User: I want to understand a surface on a bacterial S26 family signal peptidase: a few strand residues beside an exposed loop, covered by a nanobody. Here are both chains, numbered sequentially from the first residue shown rather than by an antibody scheme.

Target sequence: MRSRKYSGPRRNRRLAPAPVVLRRVNGNSMLPTLADGQLVVARQTRDLTVGDVVIVTHDGLEKIKRIEHHEGDLVYLLGDNPSESTDSRTLGWLPAKTISAKVIWPKLTT

Starting nanobody: QVQLVESGGGLVQVGGSLRLSCVVSGSVSSLPVMGWYRQAPGKRREMVADITLDGRTYYAGSVKGRFTISRDNAKKTSYLQMNNVKPEDTGVYYCRLLSDGEYWGQGTQVTVSS

The two are predicted to dock like this:
């Protein structure tokens, strides 16, 4: 894991890309889209769109889910495999700030 | 500062009905998502229903078809109409506002008796 955080405010916003992280999927909540043990690369960005697959932290645990709805600073997150997913169906709407990164590899359908 | 006050809780017989109300007071920029959550003894707090500002509703599977969430934006109030209640609906019901922060009421007890 990279230890360096975002730089402070910048005069030229397009100069440095947001950092990426590597994660291993644990569990079946995103089947068939992502399988248990599969590697993903995620970018630590606030540029989020409905359909994005994201890494979210809730109750101290990282989860991987898809944005079903996005309203202002609020999101409604679902796993692609409902029977194996704990998500907004039981957690309700969540603050978008709980999302730390969006999956950029492998390329996924939106 | 923001306060949420629940009312309408109490004892209800199996198959009966109960209506919960939650009034939001204080300064918030908007009321984008209002919701109802519940906690039974020994269980985690779980979503019962959410309603967005434009009126879209979301329900837990265990209450769909029996409970109805609604809101009165002029009164800054959400309602939970609980019909055909079951023993498993027993718990403390909390009003939630998700806005520029997350705000909770103090909770109101609902007890379903046979």
């Amino acid at each position: 894991m990279r230890s360096r955080k975002y730089s402070g405010p910048r005069r030229n916003r397009r100069l440095a890309p947001a950092p990426v992280v590597l994660r291993r999927v644990n569990g079946n909540s995103m089947l068939p889209t992502l399988a248990d043990g599969q590697l993903v690369v995620a970018r630590q960005t606030r540029d989020l769109t409905v359909g994005d697959v994201v890494i979210v932290t809730h109750d101290g645990l990282e989860k991987i889910k898809r944005i079903e709805h996005h309203e202002g600073d609020l999101v409604y997150l679902l796993g692609d495999n409902p029977s194996e997913s704990t998500d907004s169906r039981t957690l309700g709407w969540l603050p978008a700030k709980t999302i730390s990164a969006k999956v950029i590899w492998p390329k996924l359908t939106t | 500062q923001v306060q949420l006050v629940e009312s309408g809780g109490g004892l209800v017989q199996v198959g009966g009905s109960l209506r919960l109300s939650c009034v939001v007071s204080g300064s918030v920029s908007s009321l984008p998502v209002m919701g109802w959550y519940r906690q039974a003894p020994g269980k985690r707090r779980e979503m019962v229903a959410d309603i967005t500002l434009d009126g879209r509703t979301y329900y837990a599977g265990s209450v769909k078809g029996r409970f109805t969430i609604s809101r009165d934006n002029a009164k800054k109030t959400s309602y939970l109409q609980m019909n055909n209640v079951k023993p498993e609906d027993t718990g403390v019901y909390y009003c939630r506002l998700l806005s520029d922060g997350e705000y909770w009421g103090q909770g109101t007890q609902v007890t379903v008796s046979s």

What does the covered surface look like?

Advisor: The strands contribute the target's His69, Glu71, Leu74 and Tyr76, and the loop runs from Ser88 to Pro95. So there are greasy and aromatic side chains, one acidic residue, and a stretch of loop backbone that can hydrogen-bond. Keep in mind that the structures and the rankings below all come from a prediction model; no experiment has confirmed any of them.

User: Start with leucine in place of the binder's Arg56, in CDR2, together with tryptophan in place of Leu98, in CDR3. What did the old residues do?

Advisor: Arg56 only grazes the target's His69. Leu98 is much busier, packing against Leu74, Trp93, Leu94 and Pro95. The pair brings a predicted loss, so the starting design remains the running best. The model can't place either new side chain with confidence. Tryptophan may be too bulky for the space leucine fills, but the two mutations aren't separated here.

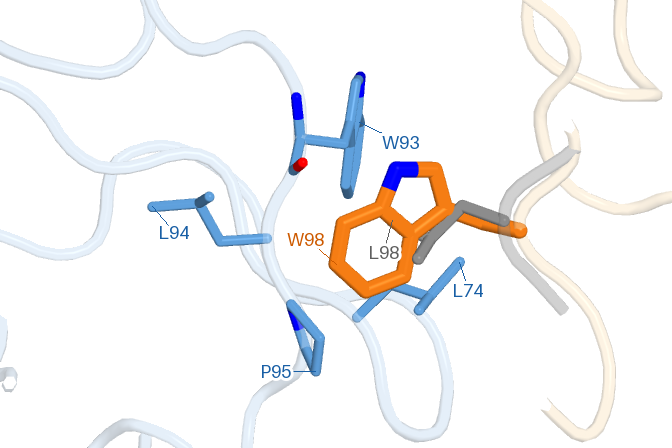
Tryptophan (orange) in place of the binder's Leu98 (gray), laid onto the earlier pose, with the target's Leu74, Trp93, Leu94 and Pro95 in blue. In every panel, a dashed line is a polar contact in that particular model; the discussion ignores those that don't recur across predictions.

User: Next, leucine in place of Val33 in CDR1, with asparagine in place of Tyr58 in CDR2. Val33 packs on the target's Leu74 and Trp93. And Tyr58?

Advisor: It hydrogen-bonds to His69 and packs on His69, Tyr76 and Trp93. This round is also a predicted loss, and both mutations are dropped. Neither replacement gets a reliable position. One likely factor is that asparagine has no aromatic ring to lay against those target residues, though the change at 33 could contribute too.

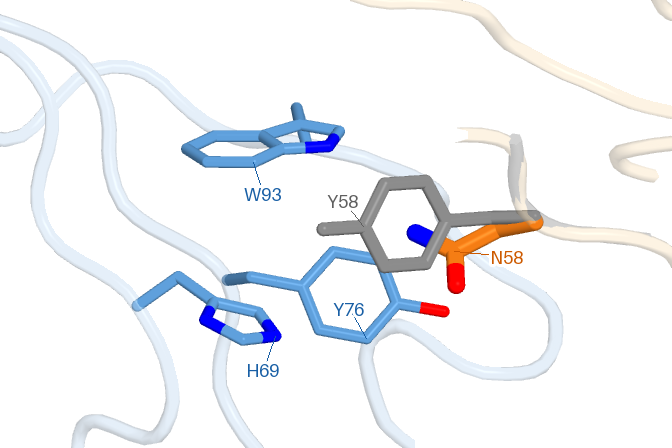
Asparagine in place of the binder's Tyr58, laid onto the earlier pose, near the target's His69, Tyr76 and Trp93.

User: What about a single mutation in CDR1, valine in place of Pro32? The proline packs on the target's Leu74.

Advisor: The prediction is a loss, and Pro32 stays. Valine's contacts are left uncertain. Both side chains are nonpolar, so the contacts don't really explain the result.

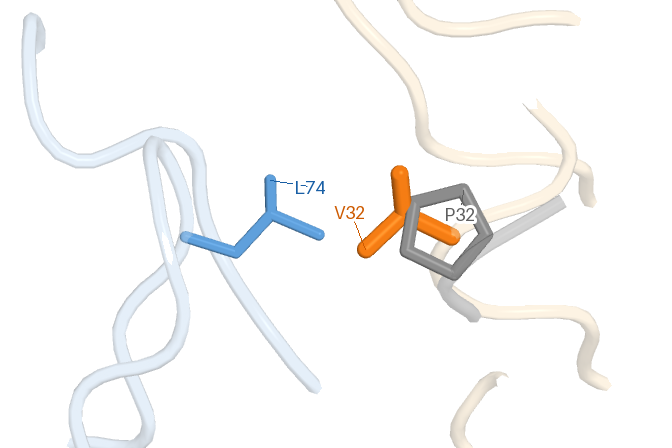
Valine in place of the binder's Pro32, beside the target's Leu74.

User: Back to Leu98, this time alone: phenylalanine takes its place, where leucine packs on Leu74, Trp93, Leu94 and Pro95.

Advisor: Again a predicted loss, with the running best unchanged. Here nothing else was altered, so the loss belongs to this mutation. Phenylalanine is greasy as well, but larger, and the model finds no dependable placement for it. A snug fit around leucine is a reasonable inference.

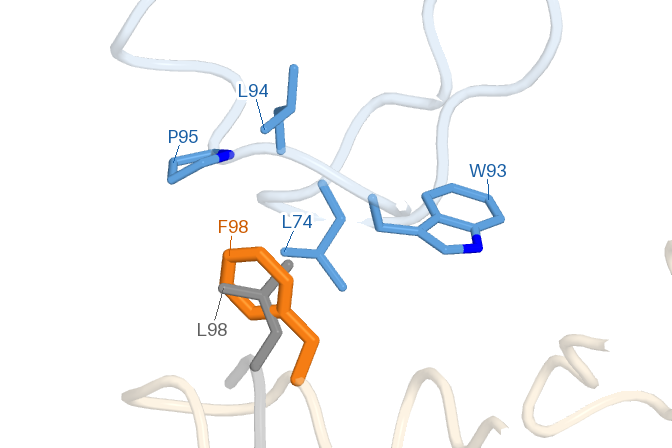
Phenylalanine in place of the binder's Leu98, with the target's Leu74, Trp93, Leu94 and Pro95.

User: Now two CDR3 mutations: isoleucine in place of Arg96 and threonine in place of Leu98. What does Arg96 contribute?

Advisor: Its side chain hydrogen-bonds to the backbone of the target's Trp93, while Leu98 makes the packing already described. Together the mutations give a predicted loss and are not kept. The new contacts are unresolved. Isoleucine's side chain can't hydrogen-bond, and threonine is smaller and more polar than leucine, so either could be at fault.

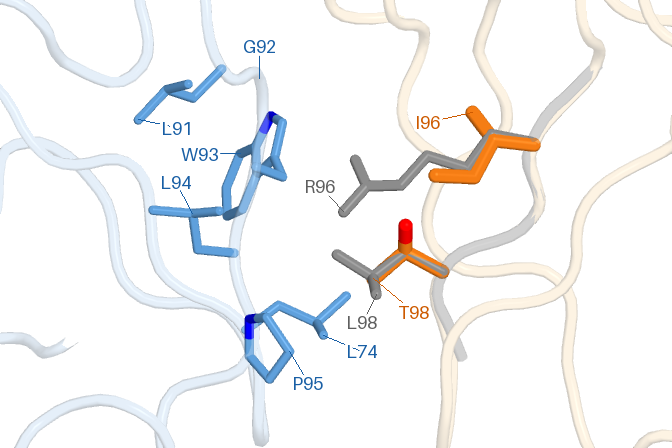
Isoleucine in place of Arg96 and threonine in place of Leu98 on the binder, laid onto the earlier pose, near the target's Leu74, Leu91, Gly92, Trp93, Leu94 and Pro95.

User: Try three at once: tryptophan in place of Pro32, isoleucine in place of Val33, and arginine in place of Tyr58. The old residues touch Leu74; Leu74 and Trp93; and His69, Tyr76 and Trp93, respectively.

Advisor: That trio ranks below the running best, a predicted loss, so all three revert. None of the new side chains is placed with confidence. Arginine replaces an aromatic ring with a flexible charged chain, which probably suits this patch poorly, but the round can't assign blame.

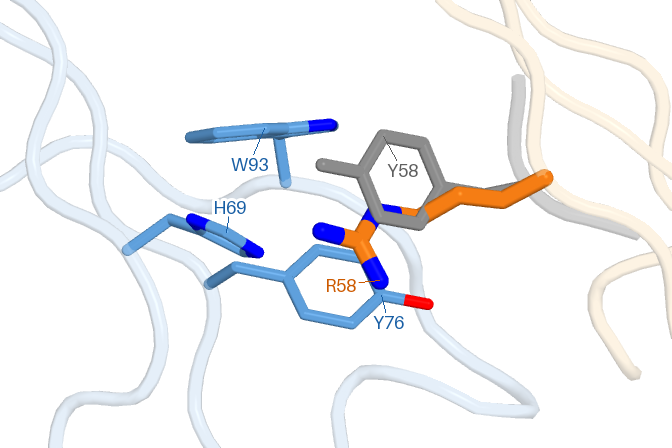
Arginine in place of the binder's Tyr58, near the target's His69, Tyr76 and Trp93.

User: In CDR2, glutamate in place of Asp50 and serine in place of Leu53. Asp50 packs on the target's Trp93 and hydrogen-bonds to its backbone. Does Leu53 do anything?

Advisor: Nothing steady. This pair yields a predicted gain, and both mutations carry forward into a new running best. Glu50 keeps the hydrogen bond and the packing on Trp93 and also packs on Gly92. Ser53 makes only slight contact with Glu71, while the binder's Tyr37 now packs on Leu91. Glutamate has the same charge as aspartate on a longer chain, which may explain the added reach; the separate shares remain unknown.

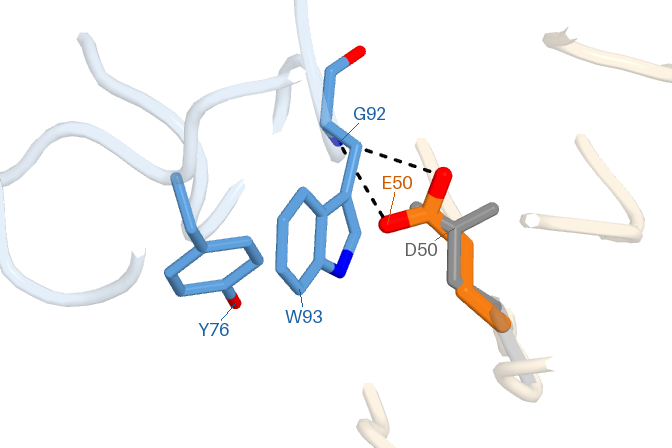
Glutamate in place of the binder's Asp50, near the target's Tyr76, Gly92 and Trp93.

User: On that background, alanine in place of Pro32, asparagine in place of Arg56, and phenylalanine in place of Tyr58. What are the old residues touching now?

Advisor: Pro32 still packs on Leu74. Arg56 now forms a salt bridge with the target's Glu71, and Tyr58 packs on His69, Tyr76 and Trp93, without its earlier hydrogen bond. The three together produce a predicted gain, and all are kept. Phe58 preserves the packing, Ala32 merely brushes Leu74, and Asn56 has no steady contact. Losing a salt bridge would not suggest a gain, so the contacts leave this one unexplained.

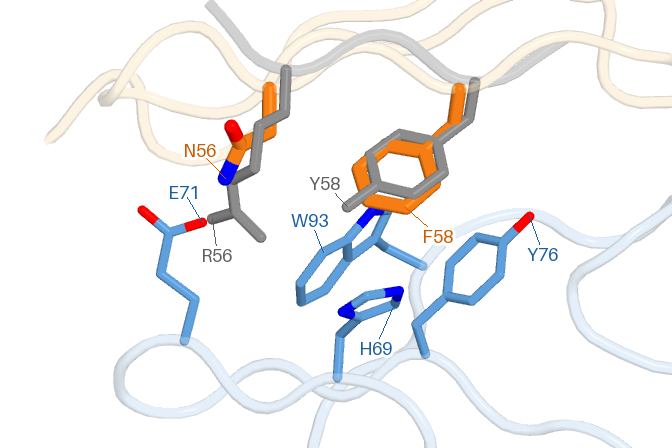
Phenylalanine in place of Tyr58 and asparagine in place of Arg56 on the binder, near the target's His69, Glu71, Tyr76 and Trp93.

User: Then leucine in place of Glu50, which packs on Gly92 and Trp93 and hydrogen-bonds to the Trp93 backbone?

Advisor: A large predicted loss; Glu50 stays. The model puts the binder in a different pose, with Leu50 just grazing the target's Val20. Leucine can't make the side-chain hydrogen bond, which is probably part of what holds the original pose.

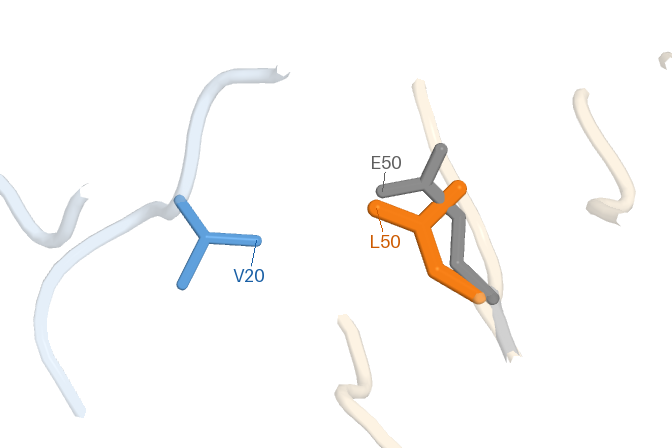
Leucine in place of the binder's Glu50, with the old binder laid onto the new pose, near the target's Val20.

User: And tryptophan in place of Phe58, the ring packed on His69, Tyr76 and Trp93?

Advisor: By itself, that mutation causes a large predicted loss, and Phe58 is retained. Tryptophan is aromatic too, but the model can't settle its position. Its greater size is the likely problem.

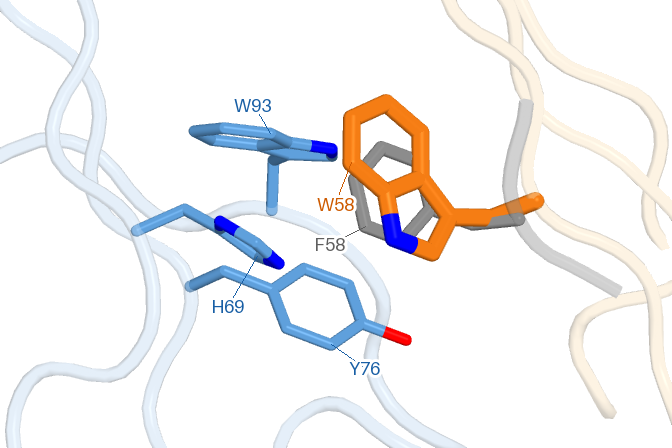
Tryptophan in place of the binder's Phe58, near the target's His69, Tyr76 and Trp93.

User: What if tyrosine returns in place of Phe58, with everything else kept?

Advisor: The running best holds, since this is a predicted loss, though not a large one. Tyr58 packs on the same three target residues as Phe58. The listed contacts show no difference; perhaps the extra hydroxyl is a burden when it gains no hydrogen bond in return.

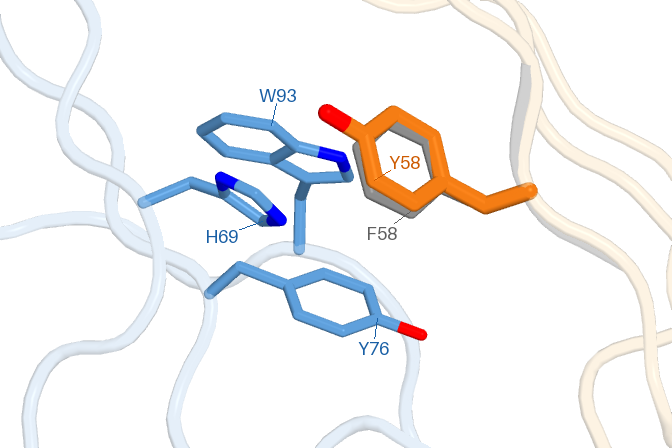
Tyrosine in place of the binder's Phe58, near the target's His69, Tyr76 and Trp93.

User: Elsewhere in CDR2, threonine in place of Asp54. The aspartate sits close to the target's Glu71.

Advisor: Those are two negative charges near each other. The mutation gives a predicted gain and joins the running best. Thr54 hydrogen-bonds to Glu71, and the binder's Thr52 and Asn56 now do so as well. Removing the like charge probably eases repulsion and lets neutral polar groups gather around the acid.

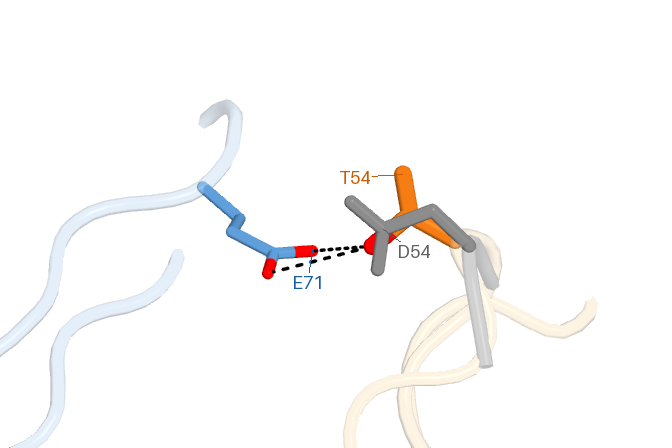
Threonine in place of the binder's Asp54, beside the target's Glu71.

User: Consider proline in place of Val33, proline in place of Thr52, and tryptophan in place of Phe58. Thr52 now hydrogen-bonds to Glu71 and packs on Glu71 and Trp93; Val33 and Phe58 keep their earlier packing.

Advisor: This combination is a large predicted loss, and none of it is kept. No new side chain has a trustworthy placement. Tryptophan at 58 was already heavily unfavorable alone, so the prolines can't be judged separately, although proline's side chain couldn't replace threonine's hydrogen bond.

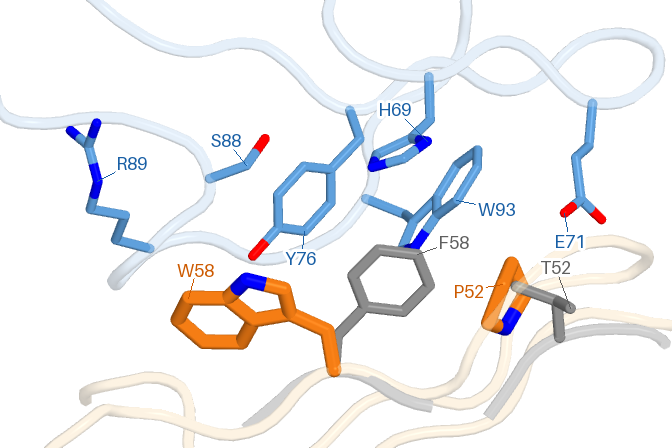
Tryptophan in place of Phe58 and proline in place of Thr52 on the binder, laid onto the earlier pose, near the target's His69, Glu71, Tyr76, Ser88, Arg89 and Trp93.

User: Phenylalanine in place of Glu50, again with tryptophan in place of Phe58? Glu50 has its hydrogen bond to the Trp93 backbone and its packing; Phe58 has its three packing partners.

Advisor: The running best survives another large predicted loss. Both new residues lack a confident position. Phenylalanine, like leucine before it, offers no side-chain hydrogen bond at 50, but the tryptophan could account for much of the drop.

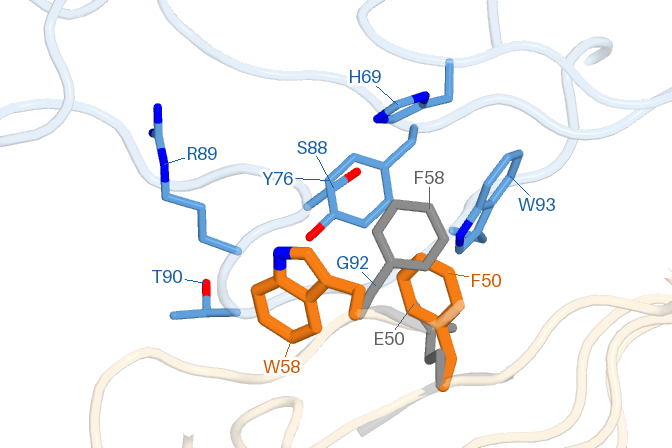
Phenylalanine in place of Glu50 and tryptophan in place of Phe58 on the binder, laid onto the earlier pose, near the target's His69, Tyr76, Ser88, Arg89, Thr90, Gly92 and Trp93.

User: Next: leucine in place of Ser53, phenylalanine in place of Arg96, and isoleucine in place of Leu98. Ser53 lightly touches Glu71, Arg96 hydrogen-bonds to the Trp93 backbone, and Leu98 packs on Leu74, Trp93, Leu94 and Pro95.

Advisor: Expect a large loss, according to the prediction, so all three old residues remain. The new contacts can't be read reliably. Phenylalanine gives up arginine's hydrogen-bonding ability, a plausible contributor, but the shares can't be divided.

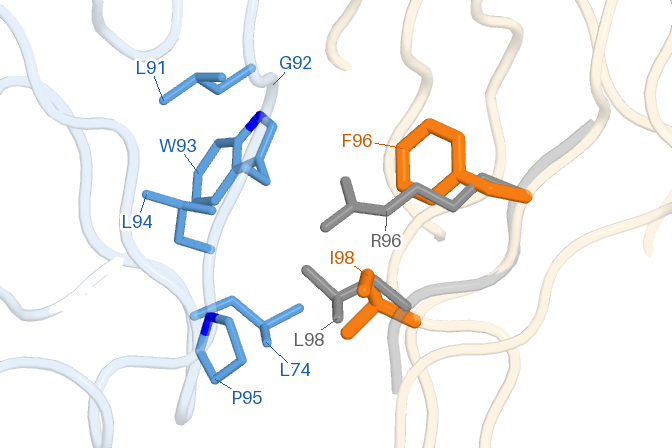
Isoleucine in place of Leu98 and phenylalanine in place of Arg96 on the binder, laid onto the earlier pose, near the target's Leu74, Leu91, Gly92, Trp93, Leu94 and Pro95.

User: And leucine in place of Arg96 alone, removing that same hydrogen bond to the Trp93 backbone?

Advisor: Even as a single mutation, it brings a large predicted loss, and Arg96 stays. Leucine has no settled pose. Its side chain can't hydrogen-bond, which fits the losses seen with isoleucine and phenylalanine here, though those came in combinations.

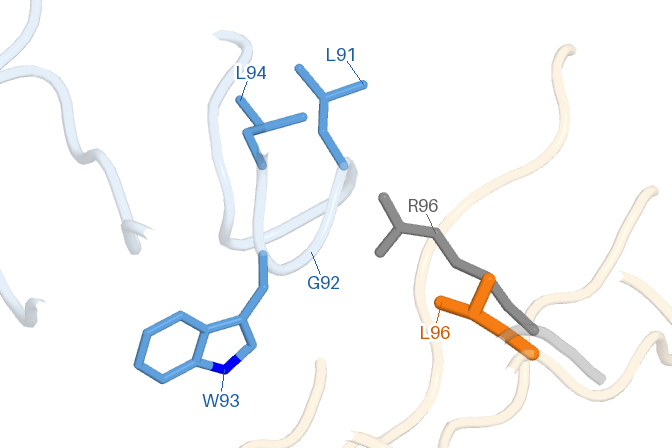
Leucine in place of the binder's Arg96, near the target's Leu91, Gly92, Trp93 and Leu94.

User: So which design stands as the overall best?

Advisor: The one reached with threonine at 54. It carries Ala32, Glu50, Ser53, Thr54, Asn56 and Phe58, and ranks far above the start in the predictions, with moderate confidence in its modelled interface.

Best design: QVQLVESGGGLVQVGGSLRLSCVVSGSVSSLAVMGWYRQAPGKRREMVAEITSTGNTFYAGSVKGRFTISRDNAKKTSYLQMNNVKPEDTGVYYCRLLSDGEYWGQGTQVTVSS

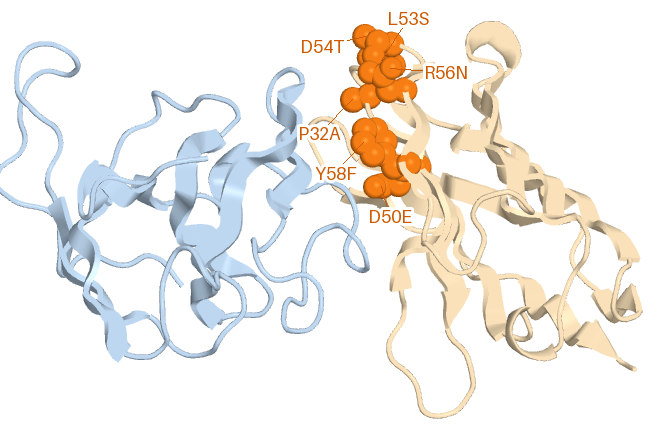
The whole final complex, with the target in pale blue, the binder in pale orange, and the side chains that differ from the start as orange spheres.

User: What, then, does this target want from a binder?

Advisor: The predictions favor four things. First, give the loop backbone at the target's Trp93 side chains that can hydrogen-bond: glutamate at binder position 50 and arginine at 96. Leucine at either costs a lot by itself.

Second, fill the greasy surface with side chains of the proper size. At 98, leucine beats phenylalanine directly; tryptophan, threonine and isoleucine also lost, but only alongside other mutations. At 58, a flat ring should cover His69, Tyr76 and Trp93. Phenylalanine ranks above tyrosine and far above tryptophan, while asparagine and arginine fared poorly in combinations. Valine at 33 packs on Leu74 and Trp93, and no round replacing it gained, though none tested it alone.

Third, meet the target's Glu71 with neutral polar groups. Threonine at 54 is favored over aspartate, with Thr52 and Asn56 joining in; avoid a negative charge at 54.

Fourth, hold some conclusions loosely. Valine at 32 is disfavored, but the benefit of alanine there, of serine at 53 and of asparagine at 56 was never isolated. Whether any of these designs truly binds remains an open question for experiment.